Client: The site on this STAS/SEC14 domain-containing protein from Alteromonadales mixes greasy side chains, charges and open loop backbone. How does a binder satisfy them all?

Target: MTPHQFPSHGKLQLSISEGLLIIEGEGPANIEMIMEYQARVQSYRELLKEKPWGSLVLLKGIPLLPIEAKQAMITTIRHATTLNLVATAVVIADPHYATTVESFWTSIYENTELPYAFFTNIDEAKQWLHHQISQSERNGTNVY

Starting 75-residue minibinder: NREPIDLKIPASASTPSEVARELERNGYEVEQKPNYLVARHRRTGRLLIDMASFGRVRFYELSPNGELVPVPVRQ

Co-folded model of the target and the binder:
């Protein structure tokens, strides 16, 4: 029995479409939610790892993390790059905190060596991701 | 981005509305969302987020860098 457990806070939905892992997150999130994310995302990455793929991250609310979760997030994203993740696009829905949210996620992605970009439009984000995937295939990981 | 300051919340303040009232008494303007609170101190601008967990509170301060930093709570 765990005497100090807090429930996960935030919303998280994962899906795969057209070679993209779609991550829908609504914050704020606690460390318990990041632990849930790490557990749930693994099977999706395993399904995608055979070819270059991209991550489409849709952020709602105040999608910020506790400082204790920051390194864990950097680590799991770096791991995904060893499983053929080649780019992430982040769509920030709520303009109220957009500058702060962008700054926070930049501080994570800058430590991953993963190409990343921010968008307000989902279709533009998908287009950018498919371009990144094509560039990765052209640059010698795959002739195809 | 001030030093961490212990926040005092009475043990009797167990609902989001009760917590919001105590924050207001401590100089915060509170925006109550369905499943969390955002509070900004009227004088210092300190921004707190409470992701309430069924009678247990765990406050975070939002730093200028967007990090949620735990805030000690006393009763």
């Amino acid at each position: 029995m765990t005497p100090h457990q807090f429930p996960s806070h935030g919303k998280l939905q994962l899906s795969i479409s057209e070679g993209l892992l779609i991550i829908e997150g609504e914050g704020p999130a606690n460390i318990e939610m990041i632990m849930e994310y790490q557990a749930r995302v693994q099977s999706y990455r395993e399904l995608l790892k055979e070819k270059p793929w991209g991550s489409l991250v849709l952020l709602k609310g105040i999608p910020l993390l506790p400082i204790e979760a920051k390194q864990a997030m950097i680590t799991t994203i770096r791991h995904a790059t060893t499983l053929n993740l080649v780019a992430t696009a982040v769509v920030i829905a709520d303009p109220h905190y957009a500058t702060t949210v962008e700054s926070f996620w930049t501080s994570i992605y800058e430590n991953t060596e993963l190409p990343y970009a921010f968008f307000t439009n989902i279709d533009e984000a998908k287009q950018w991701l498919h371009h990144q995937i094509s560039q990765s295939e052209r640059n010698g990981t795959n002739v195809y | 981005n001030r030093e961490p300051i212990d926040l005092k919340i009475p043990a009797s303040a167990s609902t989001p509305s009760e917590v919001a009232r105590e924050l207001e008494r401590n100089g915060y303007e509170v925006e109550q969302k369905p499943n969390y609170l955002v509070a900004r101190h009227r004088r210092t601008g300190r921004l707190l987020i409470d992701m309430a967990s069924f009678g247990r509170v765990r406050f975070y301060e939002l730093s200028p860098n967007g990090e949620l930093v735990p805030v000690p709570v006393r009763q």

Consultant: We can compare mutations against the running best, initially that starting design. Every structure and binding verdict here comes from computation rather than experiment.

Client: In the first round, does Y60S/L68M do anything to binding at all?

Consultant: Yes, it is predicted to weaken it, so the start stays. Binder Tyr60 rests on target Pro66, while binder Leu68 covers target Leu64, Leu65 and Pro66 and pairs with the neighbouring backbone. The variant has no reliable modelled placement, and neither mutation can be blamed alone.

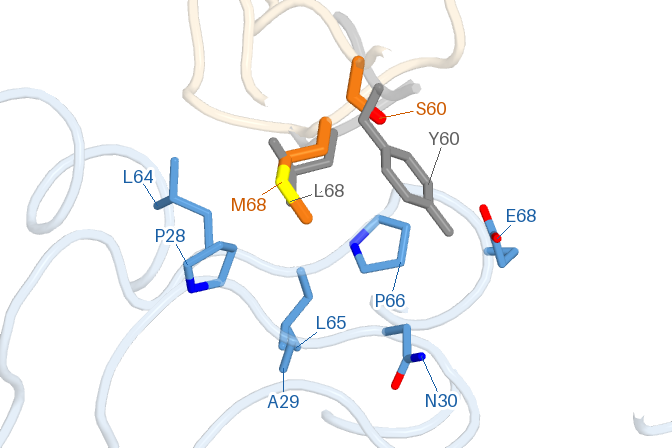
Y60S/L68M, with old side chains gray, new ones orange, and target residues, including Leu64, Leu65 and Pro66, blue. In every panel, a dashed line is a polar contact in that particular model; the description keeps to bonds found in a majority of the models.

Client: Is D50I expected to enhance or reduce affinity?

Consultant: It is expected to enhance it greatly, and becomes the running best. Asp50, on binder strand 3, has no stable partner, whereas isoleucine meets target Phe6. A hydrocarbon probably suits that ring better than a carboxylate. The binder also shifts, bringing its Pro16 against target Gln5 and Phe6 and losing some contact with His9 and Ile62.

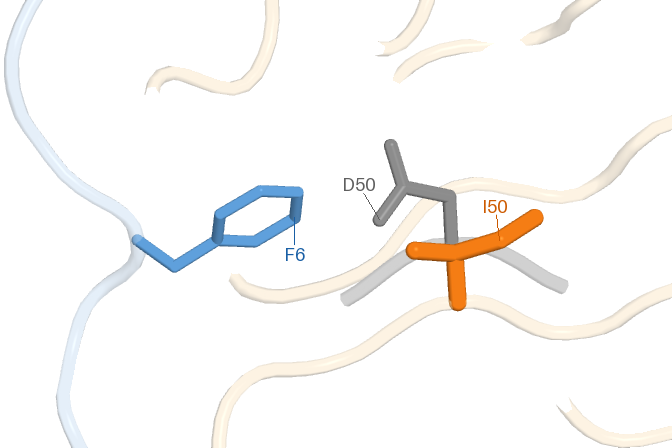
D50I beside target Phe6.

Client: Is the V57F version a better binder than the running best?

Consultant: No, they are predicted to be on par, so valine stays. Either side chain reaches target Phe6 from binder strand 4, and the larger ring finds no additional partner.

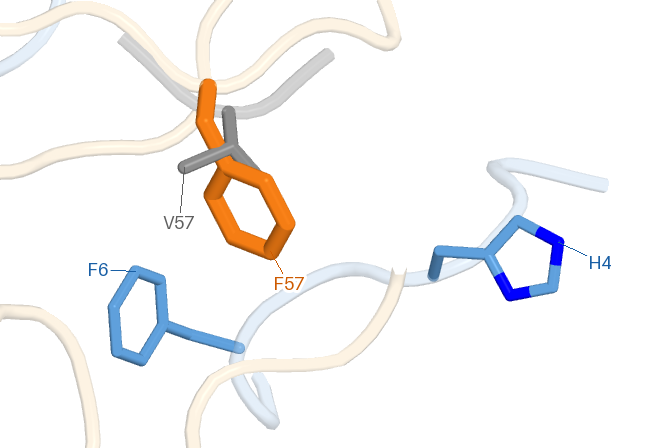
V57F with target His4 and Phe6.

Client: Does L68S affect binding?

Consultant: Yes, it sharply weakens predicted binding and is dropped. Serine keeps the backbone hydrogen bond from binder strand 5 to target Ile67, but loses leucine's packing against target Leu64 and Leu65. Backbone pairing apparently needs nonpolar contact alongside it.

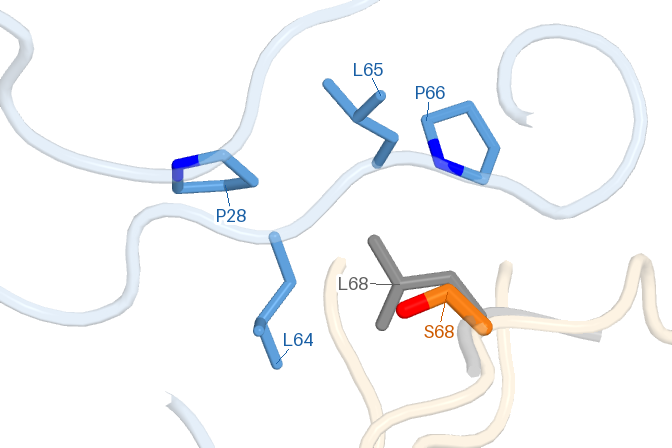
L68S near target Leu64, Leu65 and Pro66.

Client: Should S63Y raise or lower affinity?

Consultant: It is expected to raise it, and is carried forward. Both serine and tyrosine only graze target Thr100, but the backbone of neighbouring binder Pro64 gains a hydrogen bond to that threonine. The benefit may therefore be indirect.

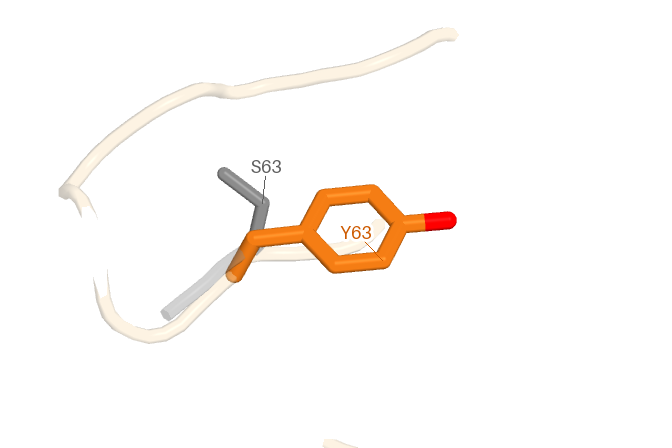
S63Y, with no target residue close enough to draw.

Client: Does E67A/L68T make a better binder?

Consultant: No, it is modelled as far poorer, and is discarded. Alanine removes binder Glu67's salt bridge to target Lys70. Binder Thr68 still touches target Leu64 and Leu65 and adds hydrogen bonds to the target backbone, but loses Pro66. Either loss could contribute.

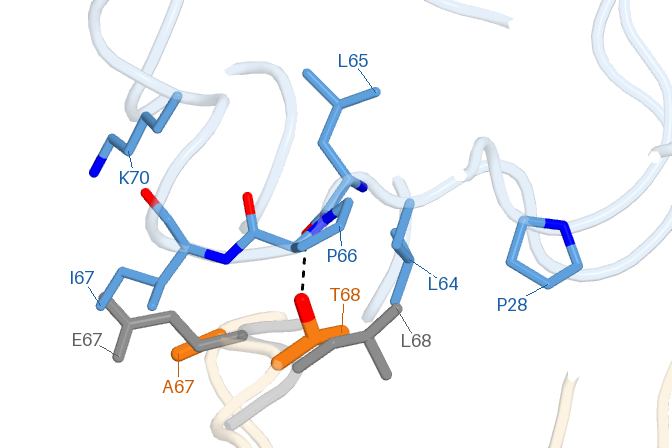
E67A/L68T with target Leu64, Leu65, Pro66 and Lys70.

Client: Does V38L/F54G change binding?

Consultant: Yes, it is predicted to strengthen it, and both mutations join the running best. On binder strand 2, the longer Leu38 settles against target Ile62, which valine hardly reaches. Binder Gly54 gives up phenylalanine's packing on target Ile31 and Glu32 but keeps its backbone hydrogen bond to Glu32. Binder Ser14 and Thr15 also engage target Gln5. Better reach or a more flexible loop could help, but the credit cannot be divided.

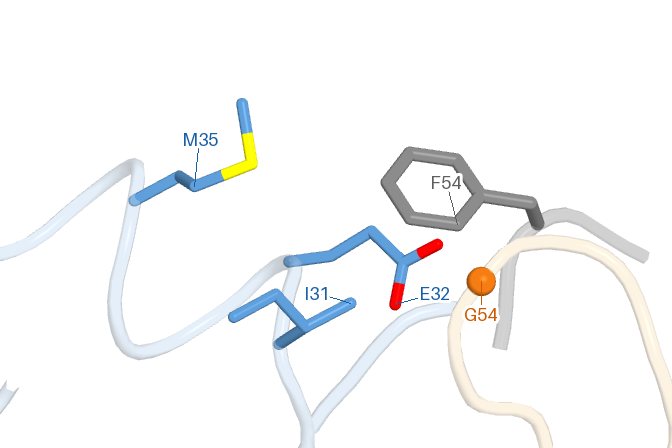
F54G near target Ile31, Glu32 and Met35.

Client: Is P16L/E67Y expected to enhance or reduce affinity?

Consultant: It is expected to do neither, and is left out. Binder Tyr67 trades the salt bridge for a hydrogen bond to target Lys70 and packing on Ile67, Lys70 and Phe104. Meanwhile, binder Leu16 loses proline's contact with target Phe6, and nearby contacts with Gln5 disappear. Gains and losses may cancel.

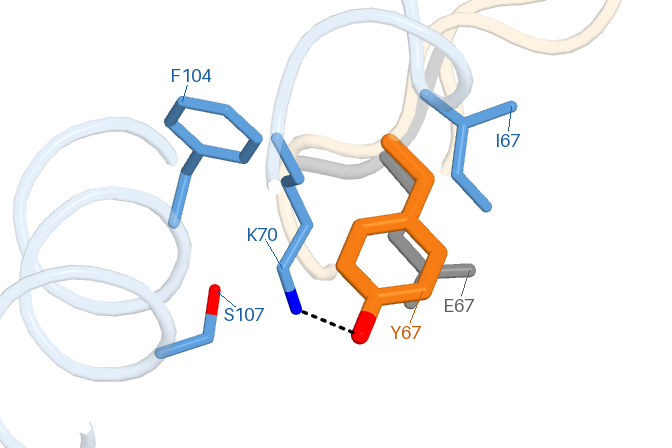
E67Y among target Ile67, Lys70 and Phe104.

Client: Does P16K/L68F outperform the running best?

Consultant: No, it is a poorer binder by prediction, and neither mutation is kept. Binder Lys16 still touches target Phe6. Binder Phe68 adds target Pro28 to its contacts but loses the backbone bond to Ile67. The ring may disturb that pairing, though the lysine could also be responsible.

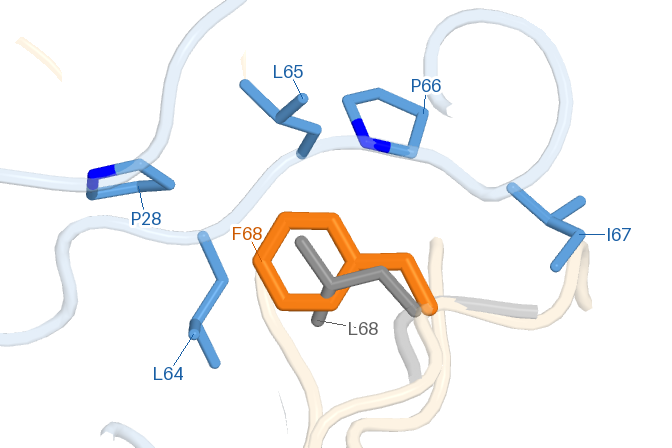
L68F with target Pro28 and Leu64 through Ile67.

Client: Does V57F do anything on the present running best?

Consultant: Not really, it is computed to be neutral again, and valine remains. Both residues contact target His4 and Phe6. Binder Ser14 switches its backbone pairing from target Gln5 to His4, among other rearrangements that bring no net benefit.

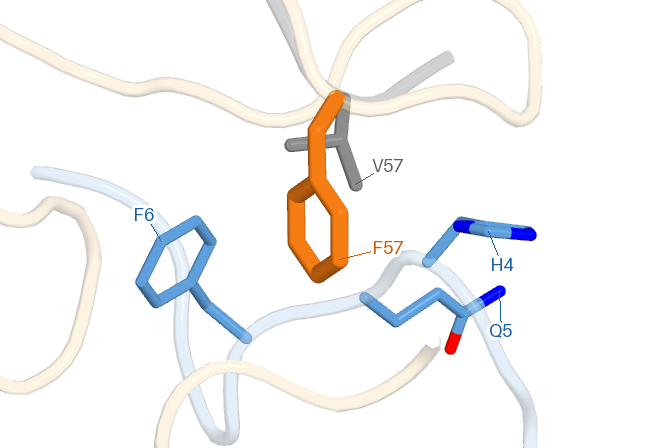
V57F beside target His4, Gln5 and Phe6.

Client: Which way should M51H move affinity?

Consultant: It is expected to reduce it severely, so methionine stays. From strand 3, binder Met51 spans target Pro28, Ala29, Asn30 and Pro66, bridging two loops. Histidine retains only Asn30. Its polar, rigid ring probably cannot follow the surface as a flexible, nonpolar chain does.

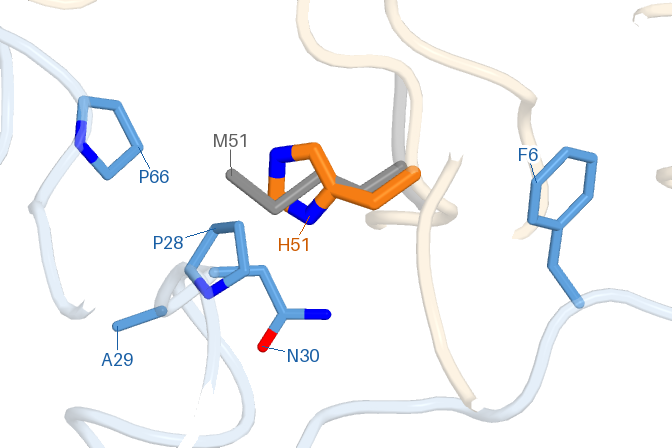
M51H with target Pro28, Ala29, Asn30 and Pro66.

Client: Is the A52T version the better binder?

Consultant: No, the two are modelled as level, and alanine is retained. Threonine preserves contact with target Phe6 and the backbone hydrogen bond to Asn30, while losing His4. That bond needs no particular side chain, which may explain the tolerance.

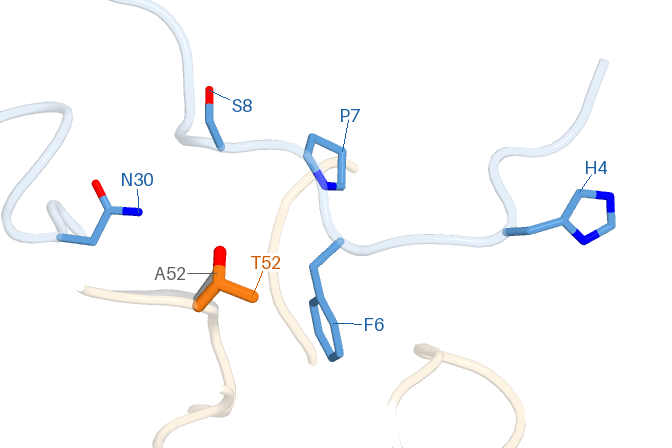
A52T near target His4, Phe6 and Asn30.

Client: Does V57K make any difference to binding?

Consultant: Not really, the prediction is neutral, and it is not adopted. Lysine loses target His4 but still lies against Phe6. Its hydrocarbon stem may stand in for valine while the charge stays in water.

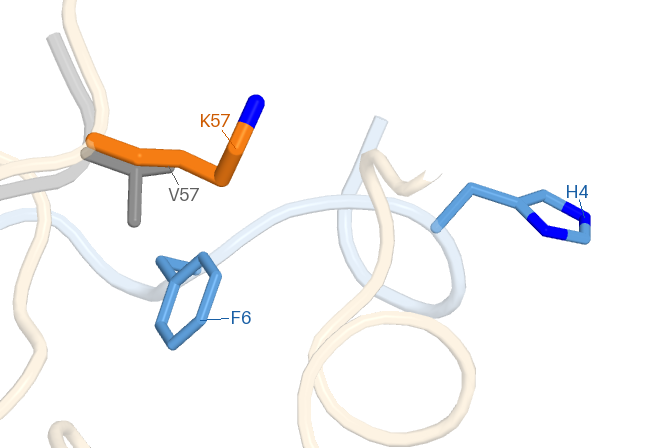
V57K beside target His4 and Phe6.

Client: Would I49Y enhance or reduce affinity?

Consultant: A large reduction is expected, so isoleucine stays. Binder Ile49, on strand 3, sits against target Pro28 and Ile62, whereas tyrosine merely brushes Ile62. Binder Leu38 also loses target Ile62, and binder Met51 loses target Ala29 and Asn30, suggesting that the bulky ring disrupts the surrounding packing.

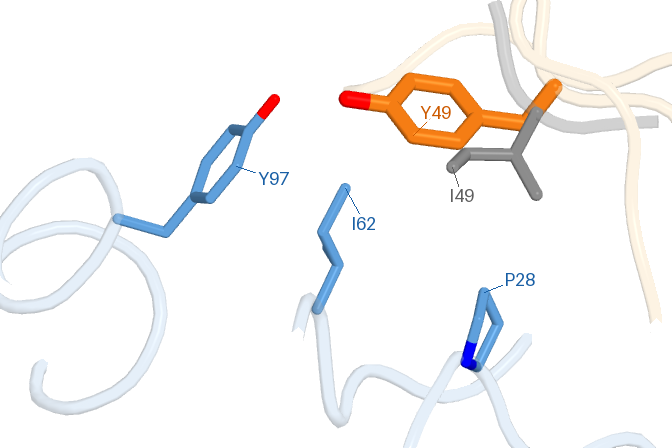
I49Y with target Pro28, Ile62 and Tyr97.

Client: Does L68Y bind better than the running best?

Consultant: No, it is predicted to be poorer, and leucine is kept. Tyrosine preserves leucine's contacts, adds target Pro28, and hydrogen-bonds to the backbone of Ala29 and Leu64. Those local contacts don't explain the decline, though losses elsewhere, at target Gln5 and Gly10, might contribute.

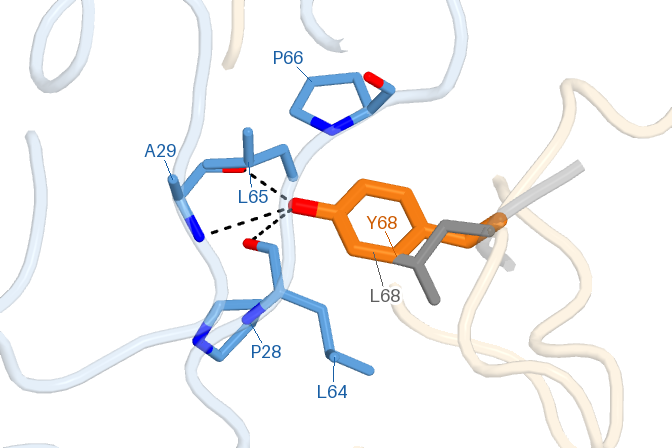
L68Y among target Pro28, Ala29, Leu64, Leu65 and Pro66.

Client: Does Y63M alter binding?

Consultant: Not really, it is modelled as neutral, so tyrosine remains. Methionine likewise only skims target Thr100. Binder Pro64 loses its hydrogen bond to that residue at no evident cost, so that bond alone is unlikely to explain the earlier gain over serine.

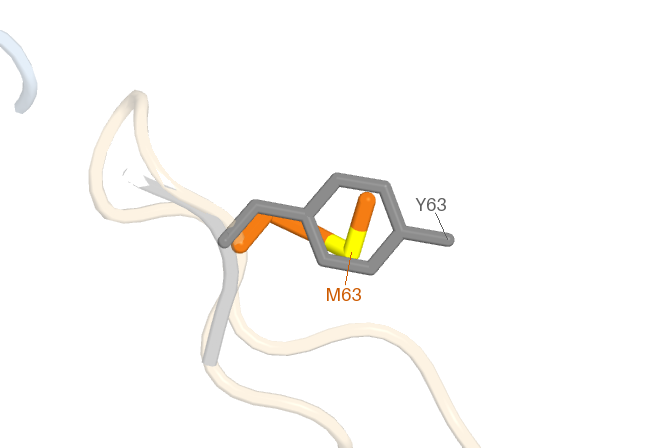
Y63M, with no target residue near enough to show.

Client: Is A52Y expected to enhance or reduce affinity?

Consultant: Neither is expected, and alanine stays. Like threonine, tyrosine keeps target Phe6 and the backbone bond to Asn30 while losing His4. The position appears to accept bulk without profiting from it.

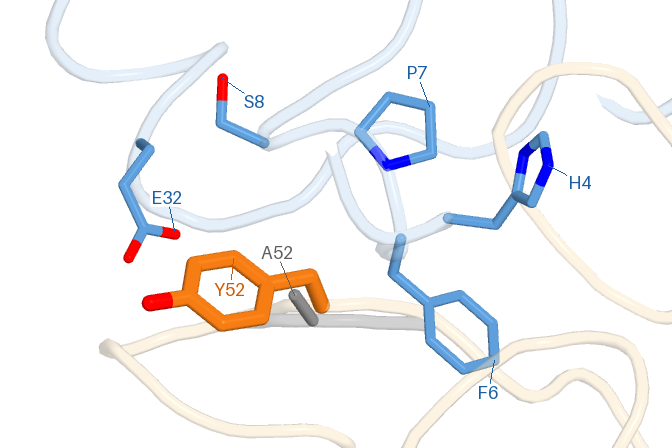
A52Y near target His4, Phe6, Pro7 and Glu32.

Client: Which design ranks highest overall?

Consultant: The one carrying V38L/D50I/F54G/S63Y. It is predicted to bind far better than the start, with a confidently modelled interface.

Final design: NREPIDLKIPASASTPSEVARELERNGYEVEQKPNYLLARHRRTGRLLIIMASGGRVRFYELYPNGELVPVPVRQ

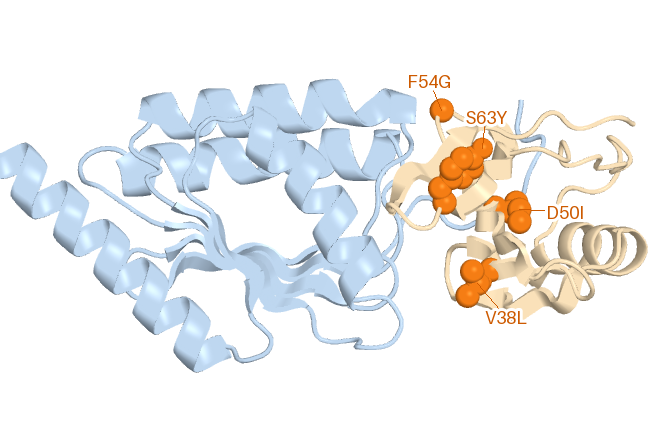
The final complex, with the target pale blue, the binder pale orange, and the V38L/D50I/F54G/S63Y side chains as orange spheres.

Client: So what does this target want from a binder?

Consultant: The predictions favor nonpolar side chains sized to fit its loops: binder Ile50 on target Phe6, binder Ile49 on target Pro28 and Ile62, binder Met51 bridging target Pro28 and Pro66, and binder Leu68 on target Leu64 through Pro66. Hydrogen bonds from the binder backbone to target Asn30, Glu32 and Ile67 accompany that packing.

On the binder, they also favor Leu38 and Gly54 as a pair, and tyrosine over serine at 63, with methionine about as good. Positions 52 and 57 tolerate varied side chains without gain. They argue against aspartate at 50, histidine at 51, tyrosine at 49, and either a small polar residue or an aromatic ring at 68, even when the ring makes additional contacts.